Designing a minibinder against a YbaK domain protein

The target is a YbaK/aminoacyl-tRNA synthetase-associated domain-containing protein.

Target sequence: MIGTLKLEPAISRLDLLGAPVAAALEVWPAEAPIDGDQILVAPIDAGLADTAAFCDAYGVSLAESANCVIVAGRRGEVTRYAACVVLATTRADVNGVVRKLLDARKASFAPMDDAVQLTGMEYGGITPIGLPKSWPVLVDSRVVAMPHVIIGSGVRHSKIAIAGPALGALPGAEVIEGLAREA

Starting binder sequence: MSEEEIEKKLAKLLAEIVKFLYKNGKTFDDLSERERRAFLKAVKEAFKSKRVFRLWLEAYEEL

A model of the two together, with the target as the first chain:
């Protein structure tokens, strides 16, 4: 039990998930290090989806929440994207390891409209599950050291709960020491 | 030691580190550099095996 969240296996409540998240769970690879039923979801008030409001209303610690932020890296006419999963108490070091991993001259957080359009997810609900396959998913080592974290679900009206190490084991994920700095 | 015993010990080690940090209000940053390297090495080994990883997640139930 985490705060007042009413958690259920996400695979049994696909109706609570953003479309790309639900699609990813429907075809969850059998060879993945974690089983798809280890991903949990709870409904929330969509007006309380922003991390601080969510934590206050549902009795979840800010340190138990992880944000998924999209970084756009540019080199010439090419833009590449990565997802960074970091604890809500920290901020991704966009101009450090992320820029270099993207082979970019400049990197910044993706604009909200681009993040929504490219992911098919609602702003405030962006999550590392169900992202475009070409996007690296970078997970800060601090996240992996949490027994559980709360992340987005692809929509504002629900949240996913998952063990921290399971985020590091998502298909295509890479664990990065020093991805984030304390905010 | 059998492969199964090694896998179980790895899973237990990872769970104990996380349990220690969580129960003491600490984070990954509170580990020494040597401890951080050891933890991340163990995590990479766990990602090689669905069995070790599953045992790791199950060990949290003993927290």
């Amino acid at each position: 039990m985490i705060g007042t969240l009413k958690l259920e296996p996400a695979i049994s409540r696909l109706d609570l998930l953003g479309a790309p998240v639900a699609a990813a769970l429907e075809v969850w690879p059998a060879e993945a290090p974690i089983d798809g039923d280890q991903i949990l979801v709870a409904p929330i008030d969509a007006g309380l989806a922003d991390t601080a409001a969510f934590c206050d209303a549902y009795g979840v610690s800010l340190a138990e929440s992880a944000n998924c932020v999209i970084v756009a890296g540019r080199r010439g006419e090419v833009t590449r994207y990565a997802a960074c999963v970091v604890l809500a108490t920290t901020r991704a070091d966009v101009n450090g390891v992320v820029r270099k991993l993207l082979d970019a001259r400049k990197a910044s957080f993706a604009p909200m409209d681009d993040a929504v359009q490219l992911t098919g997810m609602e702003y405030g609900g962006i999550t590392p599950i169900g992202l475009p396959k070409s996007w690296p998913v970078l997970v800060d080592s601090r996240v992996v050291a949490m027994p559980h974290v709360i992340i987005g679900s692809g929509v504002r009206h629900s949240k996913i709960a998952i063990a921290g190490p399971a985020l590091g084991a998502l298909p295509g994920a890479e664990v990065i020491e020093g991805l984030a700095r304390e905010a | 030691m059998s492969e199964e015993e090694i896998e179980k010990k790895l899973a237990k080690l990872l769970a104990e580190i996380v349990k220690f940090l969580y129960k003491n209000g600490k984070t990954f940053d509170d580990l020494s550099e040597r401890e951080r390297r050891a933890f991340l090495k163990a995590v990479k080994e766990a990602f090689k095996s669905k069995r070790v990883f599953r045992l790791w997640l199950e060990a949290y139930e003993e927290l």

All structures and outcomes here are computed predictions, untested by experiment.

1. Can the binder substitution Y22K be regarded as beneficial for predicted engagement of the target? Result: No, it is predicted to be detrimental. In helix 1, the binder's Tyr22 hydrogen-bonds to target Glu64 and rests against Met146 and Pro147. With lysine, the candidate cannot be placed reliably on the target, suggesting that a flexible, charged chain is a poor replacement for this ring. The starting design remains the parent.

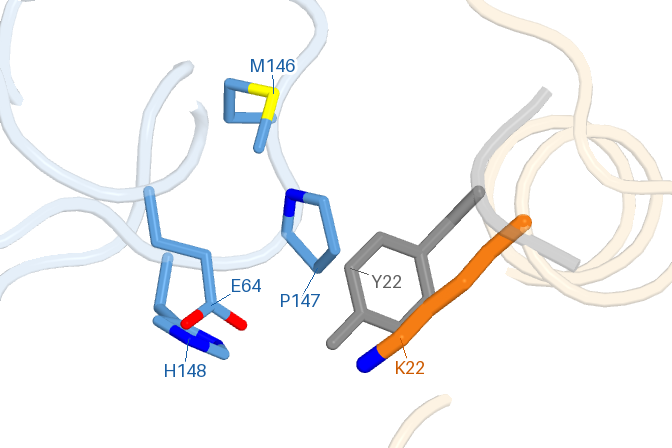
Y22K, with the old side chain in gray, the new one in orange, and target Glu64, Met146, Pro147 and His148 in blue. Only one of the repeated predictions is pictured each time, with dashes for its possible hydrogen bonds; some don't hold up in repeat predictions, and the text doesn't count them.

2. With W56Y, is the binder expected to become less sticky toward the target? Result: No, it is expected to become much stickier. Tryptophan and tyrosine at this helix 3 position both lie against target Pro165. Elsewhere, binder Leu14, Tyr22 and Lys50 gain contacts with target Pro165, His148 and Ala32, respectively, while binder Leu40 leaves target Ser141. The smaller ring may let the surfaces settle together better. This candidate becomes the parent.

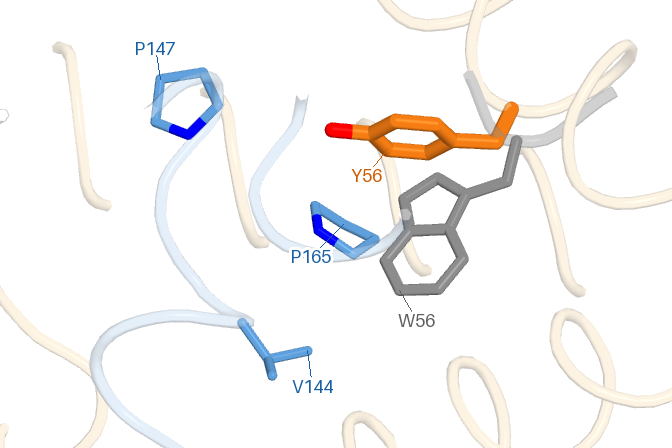
W56Y beside target Val144, Pro147 and Pro165.

3. V18Q: good idea or bad idea for predicted binding? Result: Bad idea; predicted binding drops sharply. The binder's Val18, in helix 1, nestles against target Ala145 and Pro147. Glutamine hydrogen-bonds to the target backbone at Val144, Ala145 and Met146 but gives up Pro147. Those bonds probably fail to repay the lost nonpolar contact and the cost of taking an amide out of water.

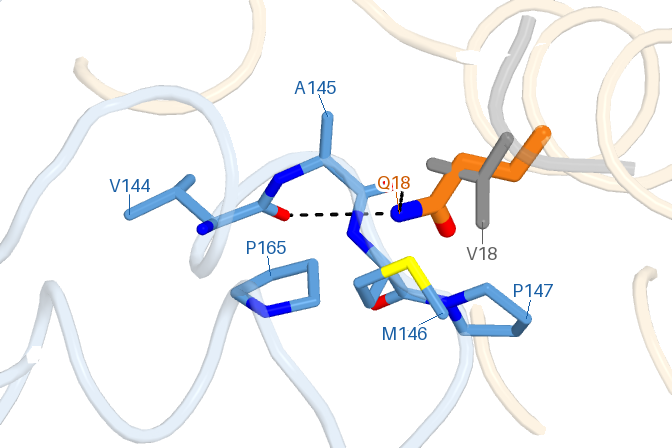
V18Q with target Val144, Ala145, Met146 and Pro147.

4. Assume F28N is introduced. Is binding to the target predicted to drop? Result: Yes, it is predicted to drop steeply. From a binder loop, Phe28 spreads across target Ser141, Arg142, Ala145 and Glu177. Asparagine reaches only Arg142 and Ala145, apparently too small and polar to replace the ring. Other contacts shift too, and a new hydrogen bond from binder Lys44 to the backbone of target Val175 does not rescue the candidate.

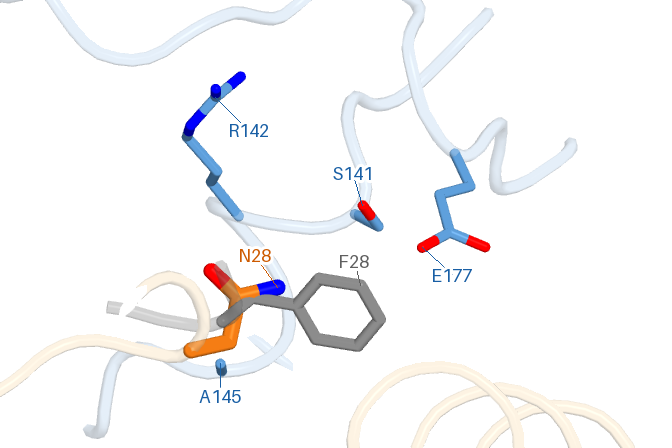
F28N with target Ser141, Arg142, Ala145 and Glu177.

5. If we make L57K, do we lose predicted affinity? Result: No, predicted affinity is roughly kept. The binder's Leu57, in helix 3, leans on target Gln38, which lysine only grazes. Binder Phe53 picks up Gln38, while binder Leu14 and Phe47 shed contacts. The leucine seems to contribute little, but with no clear gain the parent is retained.

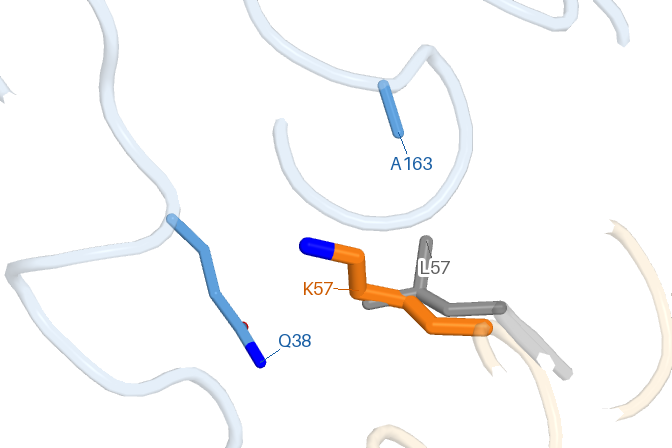
L57K with target Gln38 and Ala163.

6. Can F28V be regarded as beneficial for modelled engagement of the target? Result: No, it is detrimental in the model. Valine in this binder loop still meets target Ser141, Arg142 and Ala145 but loses the phenylalanine's contact with Glu177. Nonpolar character alone appears insufficient, and the ring's reach probably matters too.

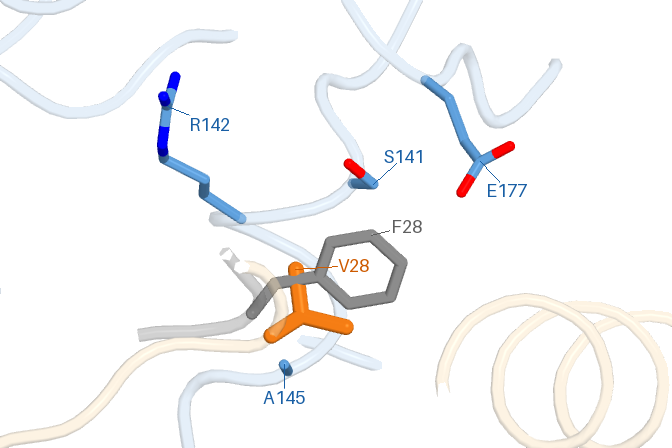
F28V alongside target Ser141, Arg142, Ala145 and Glu177.

7. With F28Q, is the binder expected to become less sticky toward the target? Result: Yes, the prediction is less sticky. Glutamine hydrogen-bonds to target Ser141 and stays against Arg142, but the ring's contacts with Ala145 and Glu177 disappear. Like asparagine and valine, it covers less of this patch, which may explain why the parent's Phe28 outperforms them all.

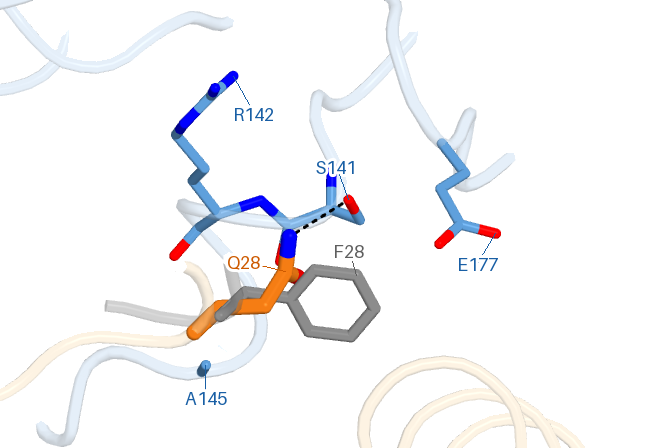
F28Q shown with target Ser141, Arg142, Ala145 and Glu177.

8. V18E: good idea or bad idea for computed binding? Result: Bad idea; computed binding falls a long way. The parent's Val18 sits against target Ala145 and Pro147, whereas the glutamate candidate has no dependable bound arrangement from which to read contacts. Burying a charge against that nonpolar surface would likely be costly, in keeping with the glutamine result here.

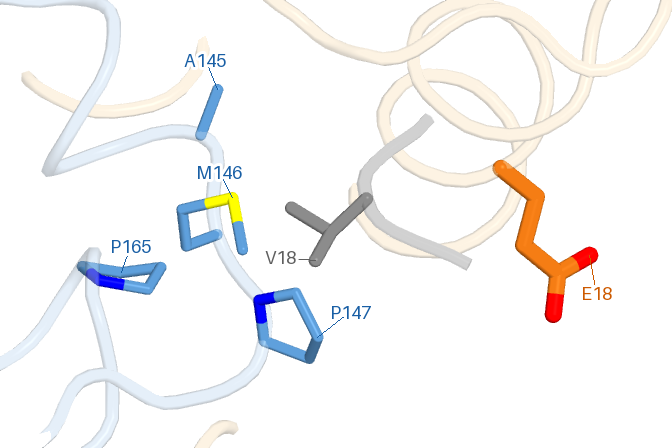
V18E overlaid on the parent's pose, with target Ala145, Met146, Pro147 and Pro165.

9. Assume R36Y is introduced. Is binding predicted to drop? Result: Yes, it is predicted to drop greatly. The binder's Arg36, in helix 2, forms a salt bridge with target Glu177 in the starting design but only brushes it in the parent. With tyrosine, the binder's placement becomes uncertain. Lost charge attraction may contribute, though so faint a contact does not explain so large an effect.

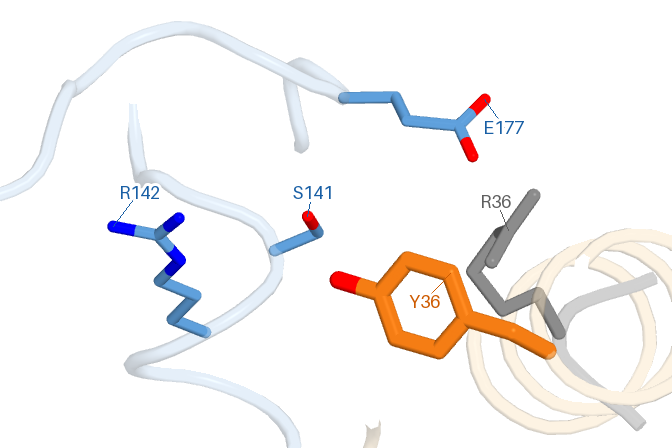
R36Y with target Ser141, Arg142 and Glu177.

10. If we make V18I, do we lose predicted affinity? Result: No, we are predicted to gain it. Isoleucine keeps valine's contacts with target Ala145 and Pro147 and extends to Pro165, which binder Leu14 no longer touches. The extra carbon plausibly fills this nonpolar space better, without the burial penalty of glutamine or glutamate. The candidate, now W56Y+V18I, becomes the parent.

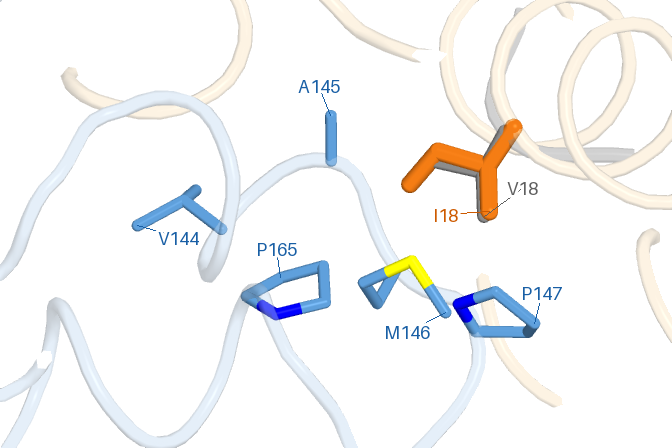
V18I with target Ala145, Pro147, Pro165 and their neighbors.

11. Can D29G be regarded as beneficial for predicted engagement of the target? Result: No, it is predicted to be detrimental. The binder's loop residue Asp29 forms a salt bridge with target Arg142, although it also lies near the like-charged Glu182. Glycine makes no lasting contact. The bridge seems to outweigh the repulsion, and glycine may also loosen the loop that holds binder Phe28.

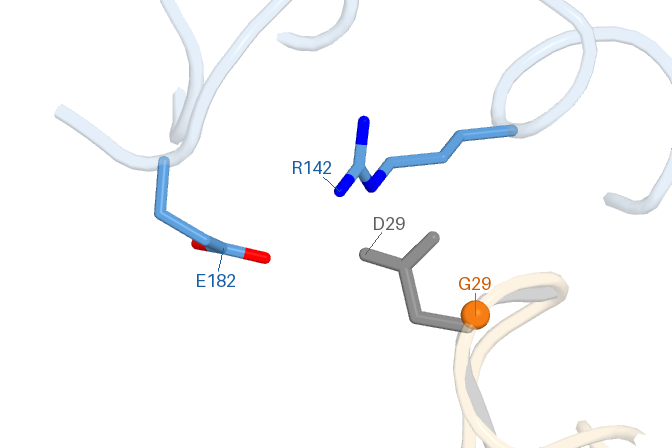
D29G with target Arg142 and Glu182.

12. With F47K, is the binder expected to become less sticky toward the target? Result: No, it is expected to become far stickier. In helix 2, binder Phe47 rests on target Pro165 and Ala169. Lysine lies along target Gly168 and Ala169 and hydrogen-bonds to the backbone of Gly168 and Ala173. Its amino group probably satisfies carbonyls near the end of a target helix, as phenylalanine cannot. Binder Lys50 also trades target Ala30 and Pro33 for a salt bridge with Glu31. F47K is carried forward in the new parent.

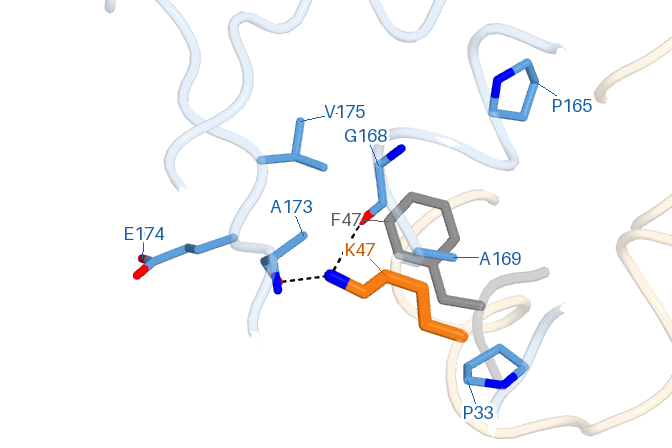
F47K with target Pro165, Gly168, Ala169, Ala173 and nearby residues.

13. R37M: good idea or bad idea for predicted binding? Result: Neither, really. Predicted binding holds steady. At this helix 2 position, neither arginine nor methionine keeps in touch with the target, which likely accounts for the tolerance. Binder Arg36 regains its salt bridge with target Glu177 without evident benefit, and the parent stays.

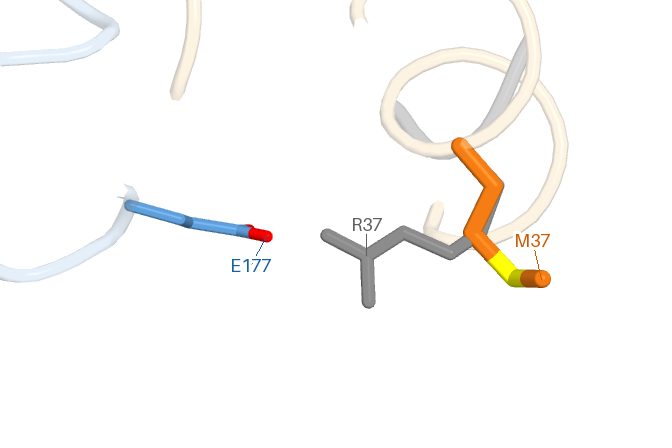
R37M with target Glu177.

14. Assume R37K is introduced. Is binding predicted to drop? Result: No, it is predicted to stay about level. Lysine preserves the charge of binder Arg37 and likewise has no stable partner on the target. Binder Leu40 recovers its contact with target Ser141, to little apparent effect. The substitution is not adopted.

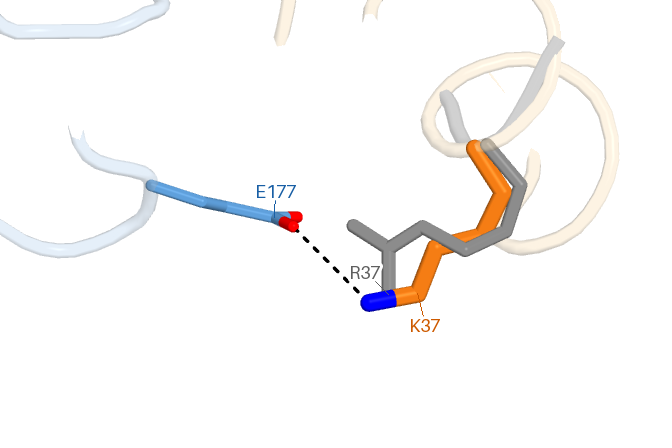
R37K with target Glu177.

15. If we make F53V, do we lose predicted affinity? Result: No, predicted affinity is about the same. The binder's Phe53, in helix 3, touches target Pro33, Ile34, Pro165 and Ala169, while valine meets Ile34 and Ala166. Binder Val43 gains target Val175, but binder Lys47 and Lys50 lose their bonds to target Gly168 and Glu31, respectively. The contacts do not explain why these losses cost so little. The parent is kept.

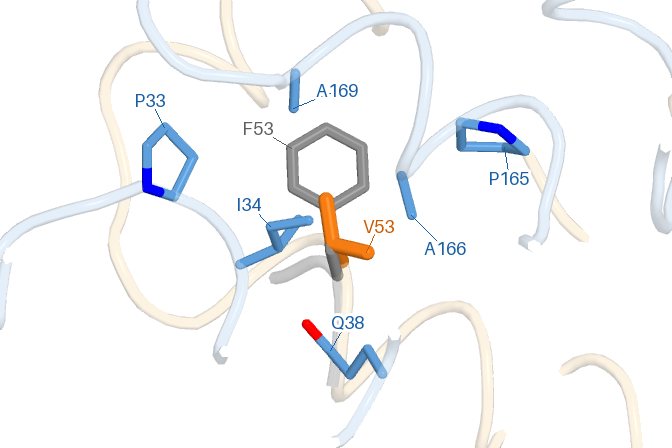
F53V with target Pro33, Ile34, Pro165, Ala166 and Ala169.

The best design overall carries W56Y+V18I+F47K and is predicted to bind far better than the starting design, with a confidently modelled interface.

Final binder sequence: MSEEEIEKKLAKLLAEIIKFLYKNGKTFDDLSERERRAFLKAVKEAKKSKRVFRLYLEAYEEL

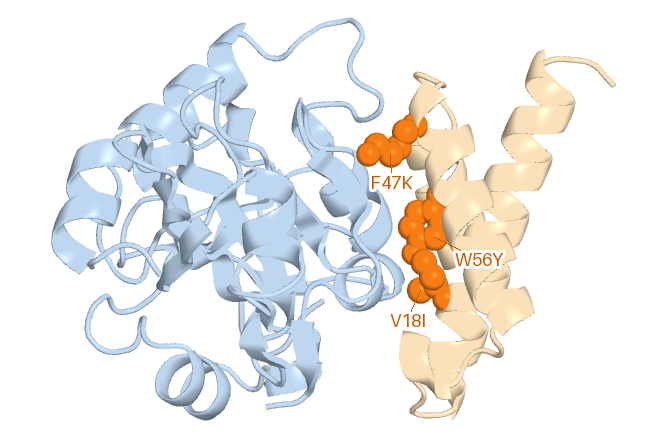
The final complex, with the target in pale blue, the binder in pale orange, and side chains that differ from the start as orange spheres.

The predictions favor a binder that covers the target's nonpolar Ala145, Pro147 and Pro165 with well-fitted side chains: isoleucine at binder position 18 and tyrosine at 22 and 56. They also favor the broad ring of binder Phe28 across the neighboring patch. Charged residues appear to help where they have suitable partners, with binder Asp29 meeting target Arg142 and binder Lys47 meeting the target backbone at Gly168 and Ala173. Binder Arg36 is preferred over tyrosine, for less clear reasons.

The same predictions argue against polar or charged side chains at binder position 18, smaller or polar ones at 28, lysine at 22 and glycine at 29. New hydrogen bonds alone are no promise of improvement, as glutamine at 18 and 28 shows. Binder positions 37, 53 and 57 tolerate the substitutions tried and appear to leave the most freedom.